Target: the LacI regulatory protein from Neisseriales (the sequence may be a single domain of it).
Target sequence: MKSWQELLKAAIERSSIAKVAGELGYSRTTISLVNAGKYPGDTRHVERRIYELYSRIACPFTGNEISSQQCAERSSGSAPTSNPRALKHWSFCQQCPKRPEDKEQEQ
Starting binder, a 74-residue minibinder: SPKRTVRRFYRLINRLYRLAEEGDDDRVLENLMIAMMQFQSFLRENYGDRILSKFQSALGPDVGPAVEFMKRLA

Backbone model:
Amino acid sequence: MKSWQELLKAAIERSSIAKVAGELGYSRTTISLVNAGKYPGDTRHVERRIYELYSRIACPFTGNEISSQQCAERSSGSAPTSNPRALKHWSFCQQCPKRPEDKEQEQ
Amino acid sequence: SPKRTVRRFYRLINRLYRLAEEGDDDRVLENLMIAMMQFQSFLRENYGDRILSKFQSALGPDVGPAVEFMKRLA
Repeated sequence: MKSWQELLKAAIERSSIAKVAGELGYSRTTISLVNAGKYPGDTRHVERRIYELYSRIACPFTGNEISSQQCAERSSGSAPTSNPRALKHWSFCQQCPKRPEDKEQEQ
Repeated sequence: SPKRTVRRFYRLINRLYRLAEEGDDDRVLENLMIAMMQFQSFLRENYGDRILSKFQSALGPDVGPAVEFMKRLA
């Protein structure tokens, strides 16, 4: 699994520090400091957010790599009822150990 | 006085923060890191561990909240 530092550098490489900061929800300054290894505070919040947005997951059902965001979108919500293949995929995801933690946002 | 020193650190760090928002200048980033570390040492020695911990909690999520904490402390 790639480290959060590797994920961050790759994201900046394919975009920019300003855009990555916006995607993550942090100031440009914070991302610049973290990327340079110069952040004077605890980076655990930024690390978690980087993994949430940029980590790639090898999906055991399809065999393809997907973002953790895509995995969460496919595995959450109601079972699809009109597509047997989609239902099979959704059912697989309900028991998958790689499924992202689903906060109780449906409450 | 400790409050006067807090105001001096705030002005320096806020200016460095604003410069860092405008571009990727390695010298600005280095100076911002140094100033923040020096401010934390100052807080430990002059305000104690409780106030330092509050500053560090503000700094953990993002630079902005830490700068705002400094403004309110000044």
Every structure and every outcome below is computed, not measured: they are in silico predictions of binding, based on how a model scores the interface.

## Round 1

The substitutions are E21Q, G23P, M36F and L59K, and together they leave the binder far less likely to bind, by the model. In the baseline, E21 on helix 1 uses its side chain to hydrogen-bond the target's T29 and the backbone of R28 and T29. G23, in the loop after it, makes a backbone hydrogen bond to R28. M36 packs against P40, and L59 on helix 3 covers Y39, P40 and G41. The variant has no reliable predicted pose, so its new contacts can't be read. One likely problem is K59, which puts a charge where leucine had a greasy contact. The baseline stays.

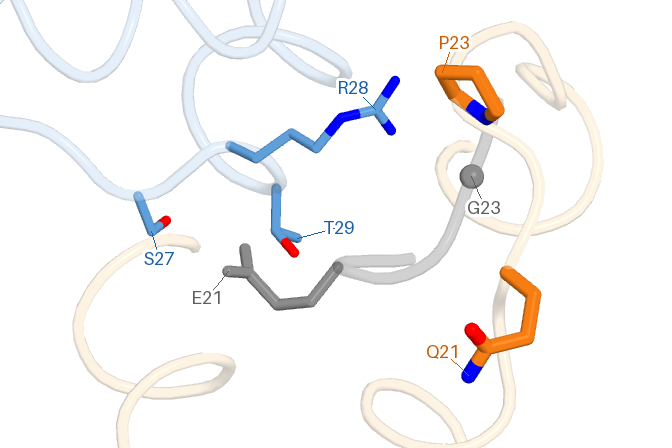
Close-up of E21Q and G23P with the target's S27, R28 and T29, the variant laid onto the earlier pose; old side chains are gray, new ones orange and target residues blue. Here and below, any dashes link polar atoms that lie close in one sampled model; the text goes by what most predictions agree on, which may be fewer bonds.

## Round 2

E22S, L29I, L32R and D62V go in together, and the result is far less likely to bind, by the model. On helix 2, the baseline's L29 packs against the target's S32 and L33, and L32 also rests on L33. E22 has only slight contact with R28. D62, in the loop before helix 4, hydrogen-bonds S27 and T30 and packs on Y26. The model can't place the variant with confidence. Valine can't make D62's side-chain hydrogen bonds, which probably hurts, though the four changes can't be separated. The baseline is unchanged.

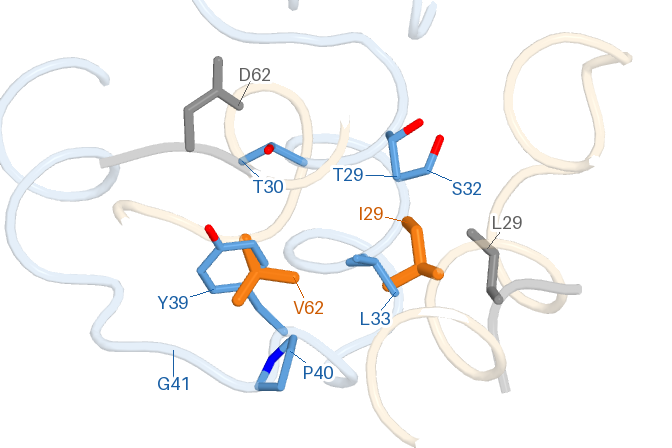
Close-up of D62V and L29I, laid onto the earlier pose, with the target's T29, T30, S32, L33, Y39, P40 and G41.

## Round 3

With A20R and E21D, both on helix 1, the design underperforms the baseline in silico by a wide margin. A20 is a small residue packed against the target's T29, with a backbone hydrogen bond to R28; E21 is the side chain that bonds to R28 and T29. No dependable pose comes back. Arginine is bulky and brings a positive charge close to the target's own R28, while aspartate keeps glutamate's charge on a shorter side chain. Either could be to blame. Neither is kept.

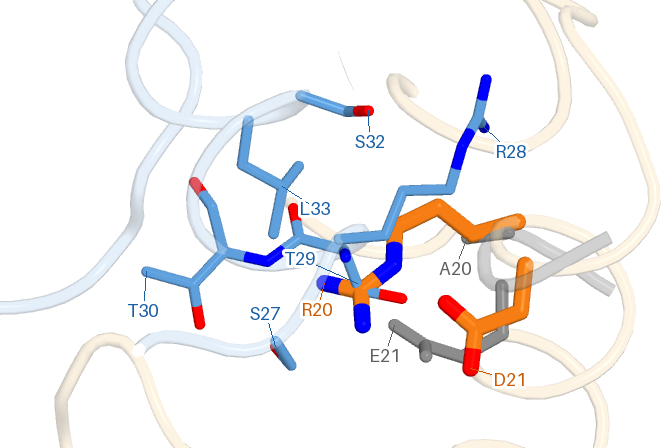
Close-up of E21D and A20R, laid onto the earlier pose, with the target's S27, R28, T29, T30, S32 and L33.

## Round 4

A20Y, G23P, M37A and D62E make the binder far less likely to bind, by the model. M37 has only marginal contact with the target's P40, but the other three positions all hydrogen-bond the target in the baseline. D62E is the subtle one: the charge stays and the side chain grows longer. Tyrosine at 20 is a much larger intrusion beside T29, and a plausible cause. Since the predicted pose is unreliable, the contacts can't settle it. The baseline holds.

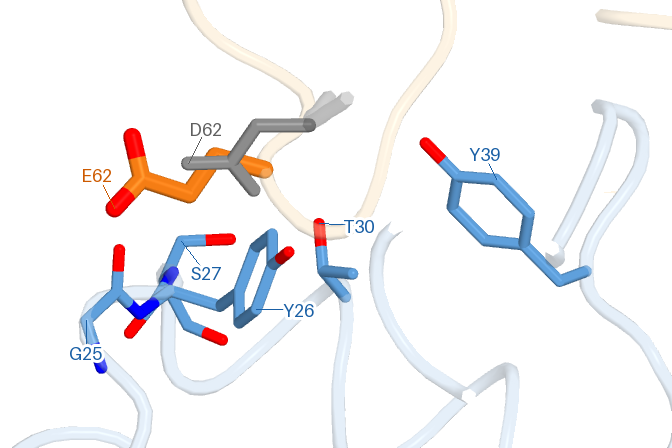
Close-up of D62E, laid onto the earlier pose, with the target's G25, Y26, S27, T30 and Y39.

## Round 5

Y17I, A20L, E22A and D24N together underperform in silico, again by a wide margin. This time there is a pose to read. I17 still packs on the target's T29, and L20 keeps the backbone hydrogen bond to R28 but loses its packing on T29. D24 had a salt bridge with R28 and a hydrogen bond to S32; N24 only brushes those residues. Asparagine has no charge to pair with arginine, which probably matters. E21, itself unchanged, also loses its hydrogen bonds to the backbone of R28 and T29. The baseline carries on as it was.

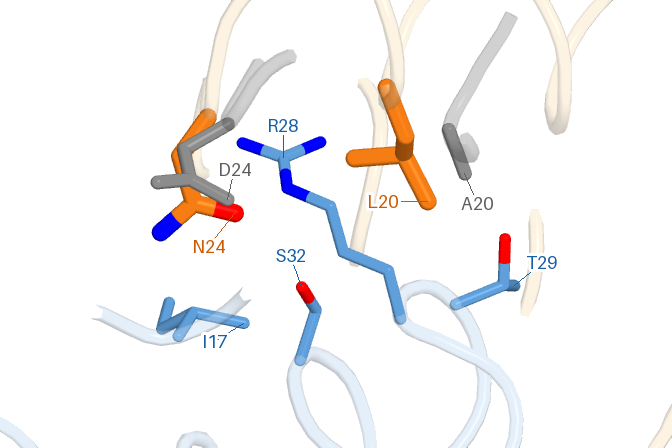
Close-up of D24N and A20L with the target's I17, R28, T29 and S32.

## Round 6

L29Y, L59T, D62Y and V63I give a design far less likely to bind, by the model. V63, at the start of helix 4, packs on the target's T29, T30 and Y39 and makes a backbone hydrogen bond to T30. The other three positions are the leucine facing S32 and L33, the leucine over Y39, P40 and G41, and the aspartate bonded to S27 and T30. The pose is not trustworthy. Threonine offers less greasy surface than leucine at 59, a reasonable suspect among several. The baseline remains.

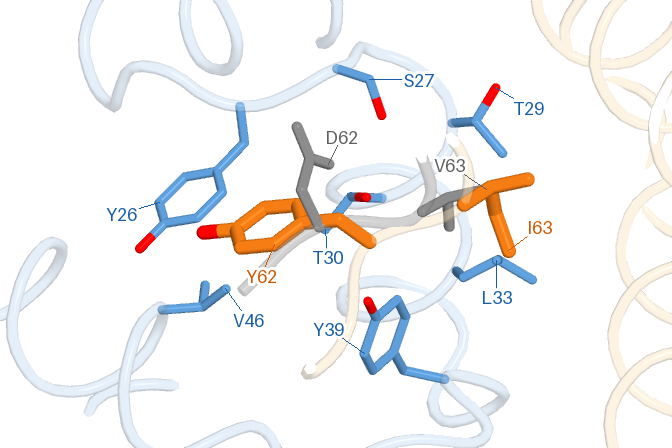
Close-up of V63I and D62Y, laid onto the earlier pose, with the target's Y26, S27, T29, T30, L33, Y39 and V46.

## Round 7

L12R and A20S, both on helix 1, outperform the baseline in silico, and both are carried forward. Residue 12 has no lasting contact with the target before or after. At 20, the small serine still packs on the target's T29 and now hydrogen-bonds it, replacing alanine's backbone bond to R28. P61 also gains packing on H45. There are losses too: the backbone hydrogen bonds from Y17 and E21 to T29, and D24's bond to S32. Serine's added polarity beside a threonine may help, but the contacts don't fully explain the gain, and L12R can't be ruled out as a contributor.

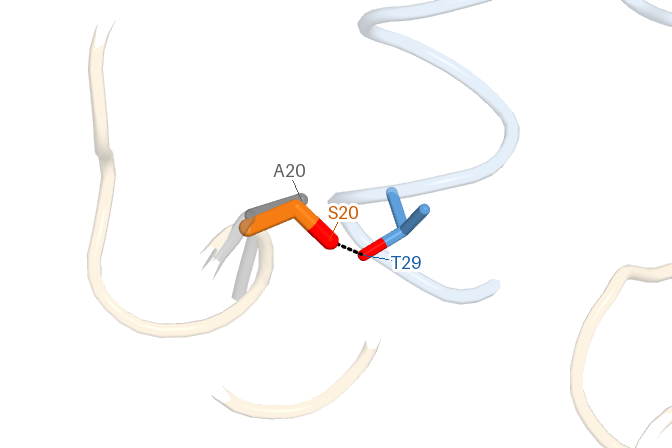
Close-up of A20S with the target's T29.

## Round 8

Against the new baseline, E30R and L59S are far less likely to bind, by the model. E30 on helix 2 forms a salt bridge with the target's K38, and arginine reverses that charge, setting positive against positive. L59S swaps a greasy side chain for a small polar one over Y39, P40 and G41. No confident placement results, so the blame can't be divided. Both are dropped.

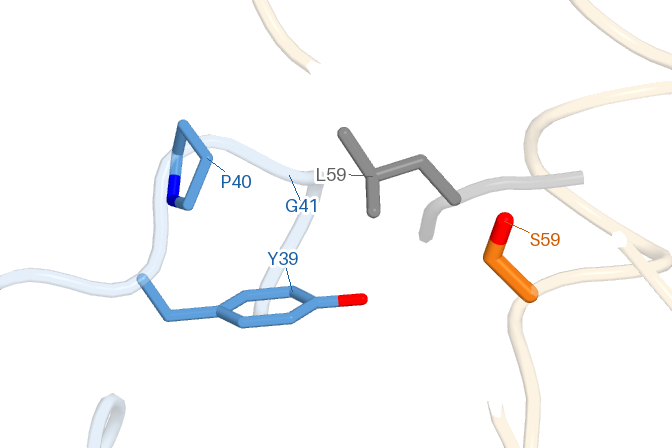
Close-up of L59S with the target's Y39, P40 and G41.

## Round 9

Y17T, S20Y, E21F and L59E underperform the baseline in silico by a large margin. Y17 packs on the target's T29, S20 packs on and hydrogen-bonds the same residue, and E21 bonds to R28 and T29. Phenylalanine at 21 can't make those side-chain hydrogen bonds, and glutamate at 59 brings charge to a greasy contact. The model finds no pose it trusts. The baseline is kept.

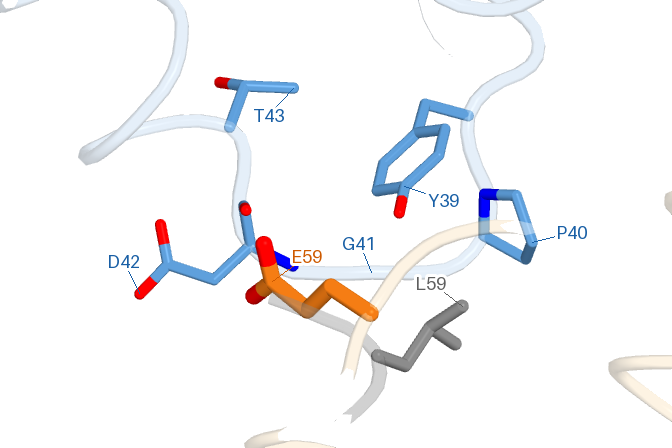
Close-up of L59E, laid onto the earlier pose, with the target's Y39, P40, G41, D42 and T43.

## Round 10

D26Y, L59P, D62Q and V63N come out far less likely to bind, by the model. D26, at the start of helix 2, hardly meets the target's K38, so the other three look more important. D62Q keeps polarity but drops the negative charge, and V63N puts a polar side chain where valine packs on T29, T30 and Y39. The pose is again too uncertain to say which did the damage. Nothing is carried forward.

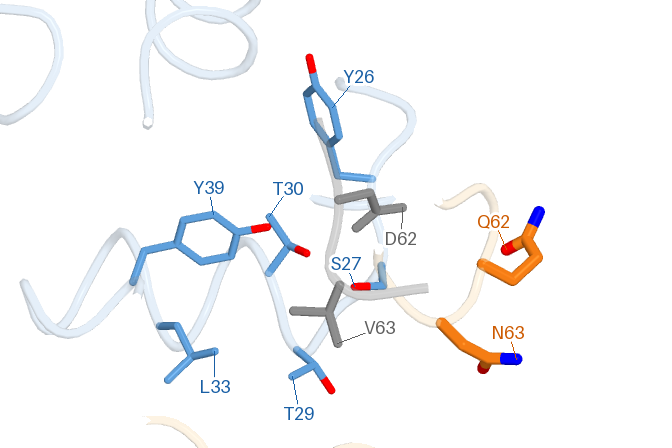
Close-up of D62Q and V63N, laid onto the earlier pose, with the target's Y26, S27, T29, T30, L33 and Y39.

## Round 11

D26K and M36F perform about level with the baseline in silico, so the baseline stays. K26 loses the slight contact D26 had with the target's K38. F36 still packs on P40, as methionine did. Both are greasy side chains able to cover a proline, which fits the lack of change.

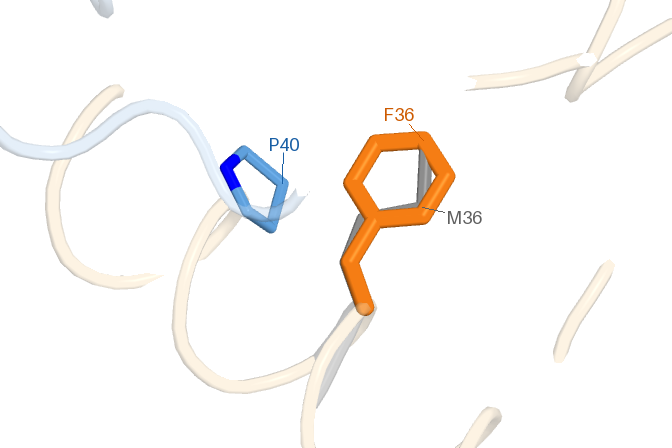
Close-up of M36F with the target's P40.

## Round 12

Y17R, D26G, L29K and L32V make a binder far less likely to bind, by the model. Y17 packs on the target's T29 and L29 on S32 and L33, while L32 now has only light contact with T29 and L33. Two of the changes place positive charges at packing positions, the likeliest trouble here. No firm pose emerges to test that. The baseline stands.

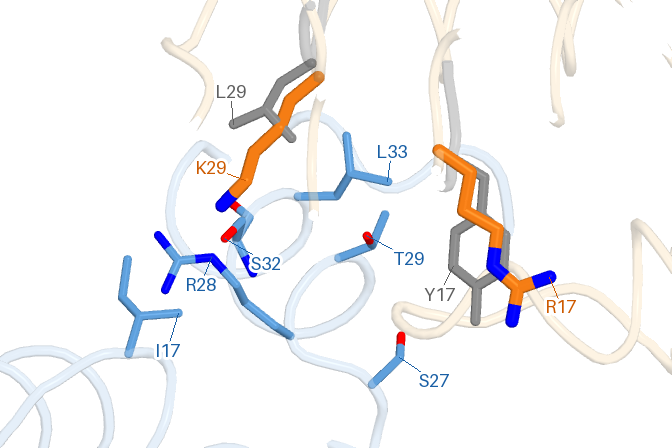
Close-up of L29K and Y17R, laid onto the earlier pose, with the target's I17, S27, R28, T29, S32 and L33.

## Round 13

D62L and V63Y, side by side, underperform in silico by a wide margin. D62 hydrogen-bonds the target's S27 and T30, and leucine's side chain can't. V63 packs on T29, T30 and Y39, where tyrosine is far bulkier. The predicted pose isn't reliable, and the pair can't be split. Both are left out.

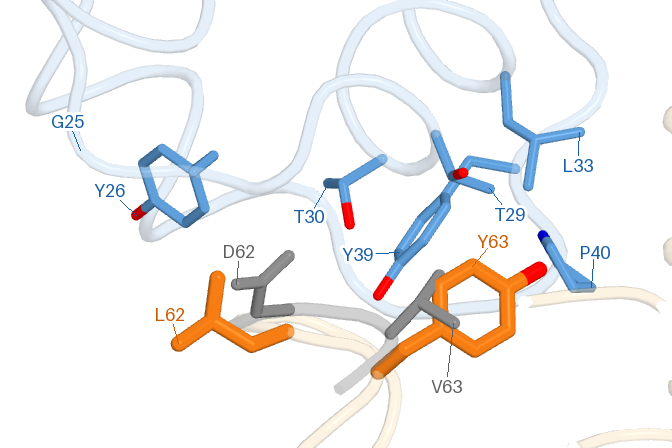
Close-up of V63Y and D62L with the target's G25, Y26, T29, T30, L33, Y39 and P40.

## Round 14

E21L, L29M, L32R and L59N are far less likely to bind than the baseline, by the model. E21L removes the side-chain hydrogen bonds to the target's R28 and T29, and L59N places a polar group over Y39, P40 and G41. L29M is milder, one greasy side chain for another. With no steady pose, the shares stay unknown. The baseline is retained.

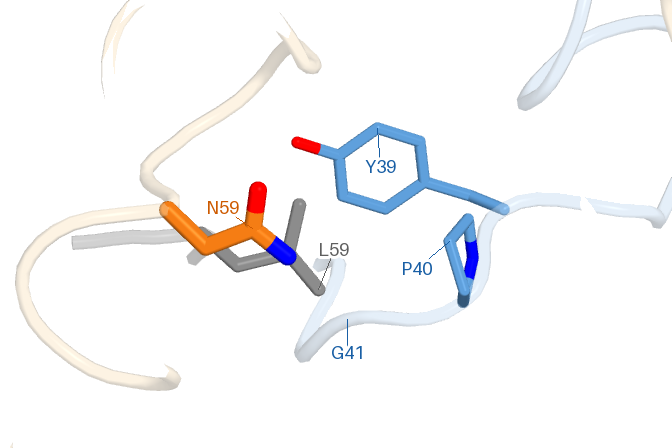
Close-up of L59N, laid onto the earlier pose, with the target's Y39, P40 and G41.

## Round 15

E21Q, G23E, E30D and L59I underperform the baseline in silico, and by a lot, though the pose is readable. D30 keeps the salt bridge with the target's K38. Q21 only grazes R28 and T29, without E21's hydrogen bonds. I59 keeps its backbone hydrogen bond to Y39 and its packing on G41, but no longer packs on Y39 or P40. The same greasy character in a different shape seems to fit less well. The baseline doesn't move.

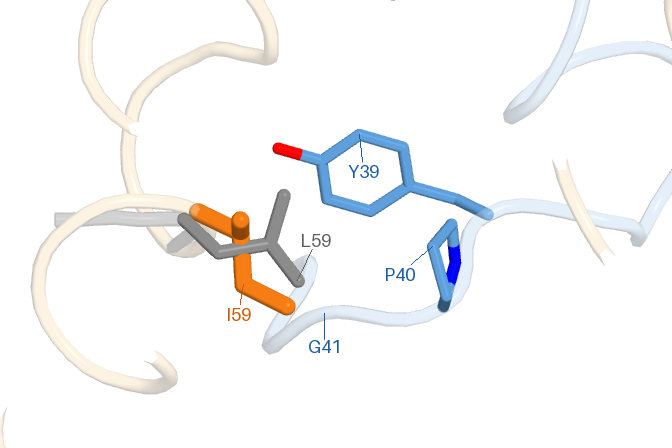
Close-up of L59I with the target's Y39, P40 and G41.

## Round 16

S20Q, L29P, L59F and G60L leave the design far less likely to bind, by the model. S20 is the small residue on the target's T29, and G60 lightly touches Y39, D42 and H45. Proline tends to disrupt helices, and L29 sits within helix 2, so L29P is a fair suspect. The larger residues at 20, 59 and 60 may also crowd the target. No dependable pose decides it. All four are discarded.

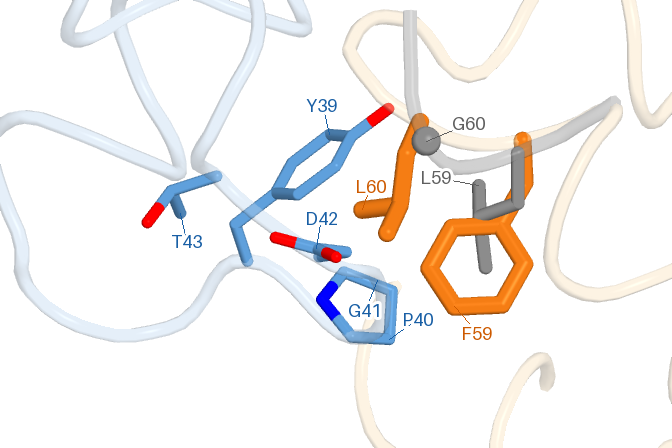
Close-up of L59F and G60L, laid onto the earlier pose, with the target's Y39, P40, G41, D42 and T43.

## Round 17

Y17F, M33S, G60A and P61L outperform the baseline in silico, and all four are carried forward. F17 still packs on the target's T29. S33, on helix 2, packs on K38 as methionine did and adds a side-chain hydrogen bond to K38's backbone, which its polarity allows. A60 touches D42 and H45 lightly, while L61 gives up P61's packing on H45. D62 gains packing on S27. M33S has the clearest new contact, but nothing isolates its effect.

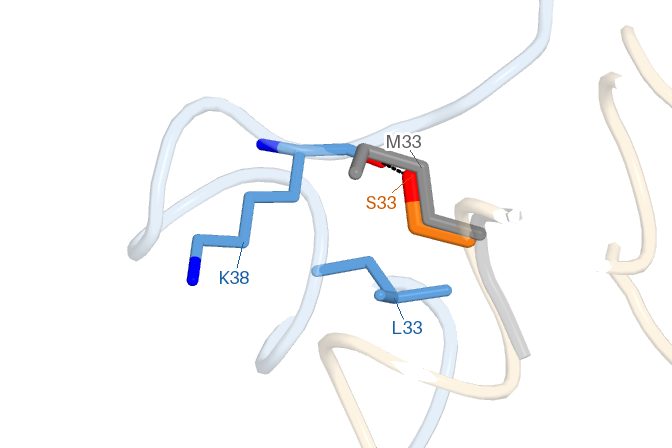
Close-up of M33S with the target's L33 and K38.

## Round 18

A60K and D62S are far less likely to bind than the updated baseline, by the model. K60 packs on the target's D42 and H45, so it does gain contact. S62 keeps hydrogen bonds to S27 and T30 but loses the bond to S27's backbone and the packing on Y26 and S27. V63 also stops packing on T29, and E21 loses its bond to R28's backbone. Serine is smaller than aspartate and uncharged, which may be why it holds less. Neither is kept.

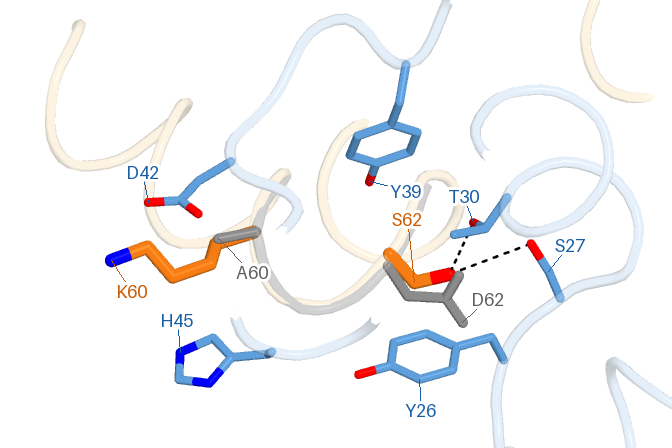
Close-up of D62S and A60K with the target's Y26, S27, T30, Y39, D42 and H45.

The best design is therefore the one from round 17, carrying L12R, Y17F, A20S, M33S, G60A and P61L. By the model, it is far more likely to bind than the start.
Final binder: SPKRTVRRFYRRINRLFRLSEEGDDDRVLENLSIAMMQFQSFLRENYGDRILSKFQSALALDVGPAVEFMKRLA

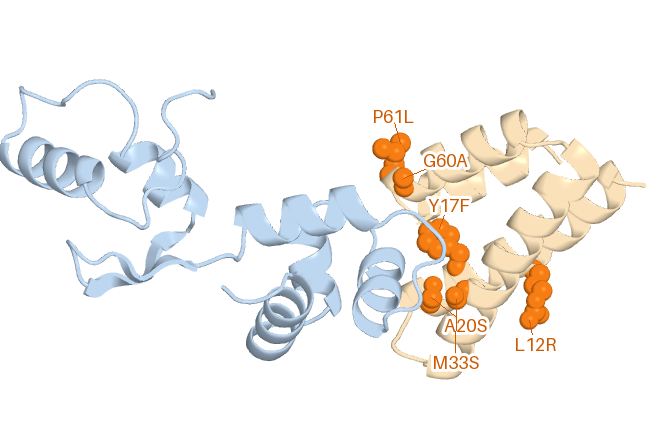
The whole final complex, with the target in pale blue, the binder in pale orange and the side chains that differ from the start as orange spheres.

## What this target wants from a binder

The predictions favor leucine at 59, over the target's Y39, P40 and G41. Charged, polar, proline, phenylalanine and even isoleucine versions all sit in losing designs, always with other changes. They also favor aspartate at 62, facing Y26, S27 and T30, and glutamate at 21, facing R28 and T29; every replacement tried at either falls in a losing bundle.

Near T29, position 20 looks best small, with serine in the better designs, and 17 is aromatic in both baselines that improved. Valine at 63 and leucine at 29 are the greasy contacts to keep. Negative charges at 24 and 30 suit R28 and K38. At 33, a small polar serine can reach K38's backbone, and at 36 methionine and phenylalanine look interchangeable.

What to avoid, as far as bundled changes can show, is charge at the greasy positions, bulk at 20, and loss of the acids at 21 and 62.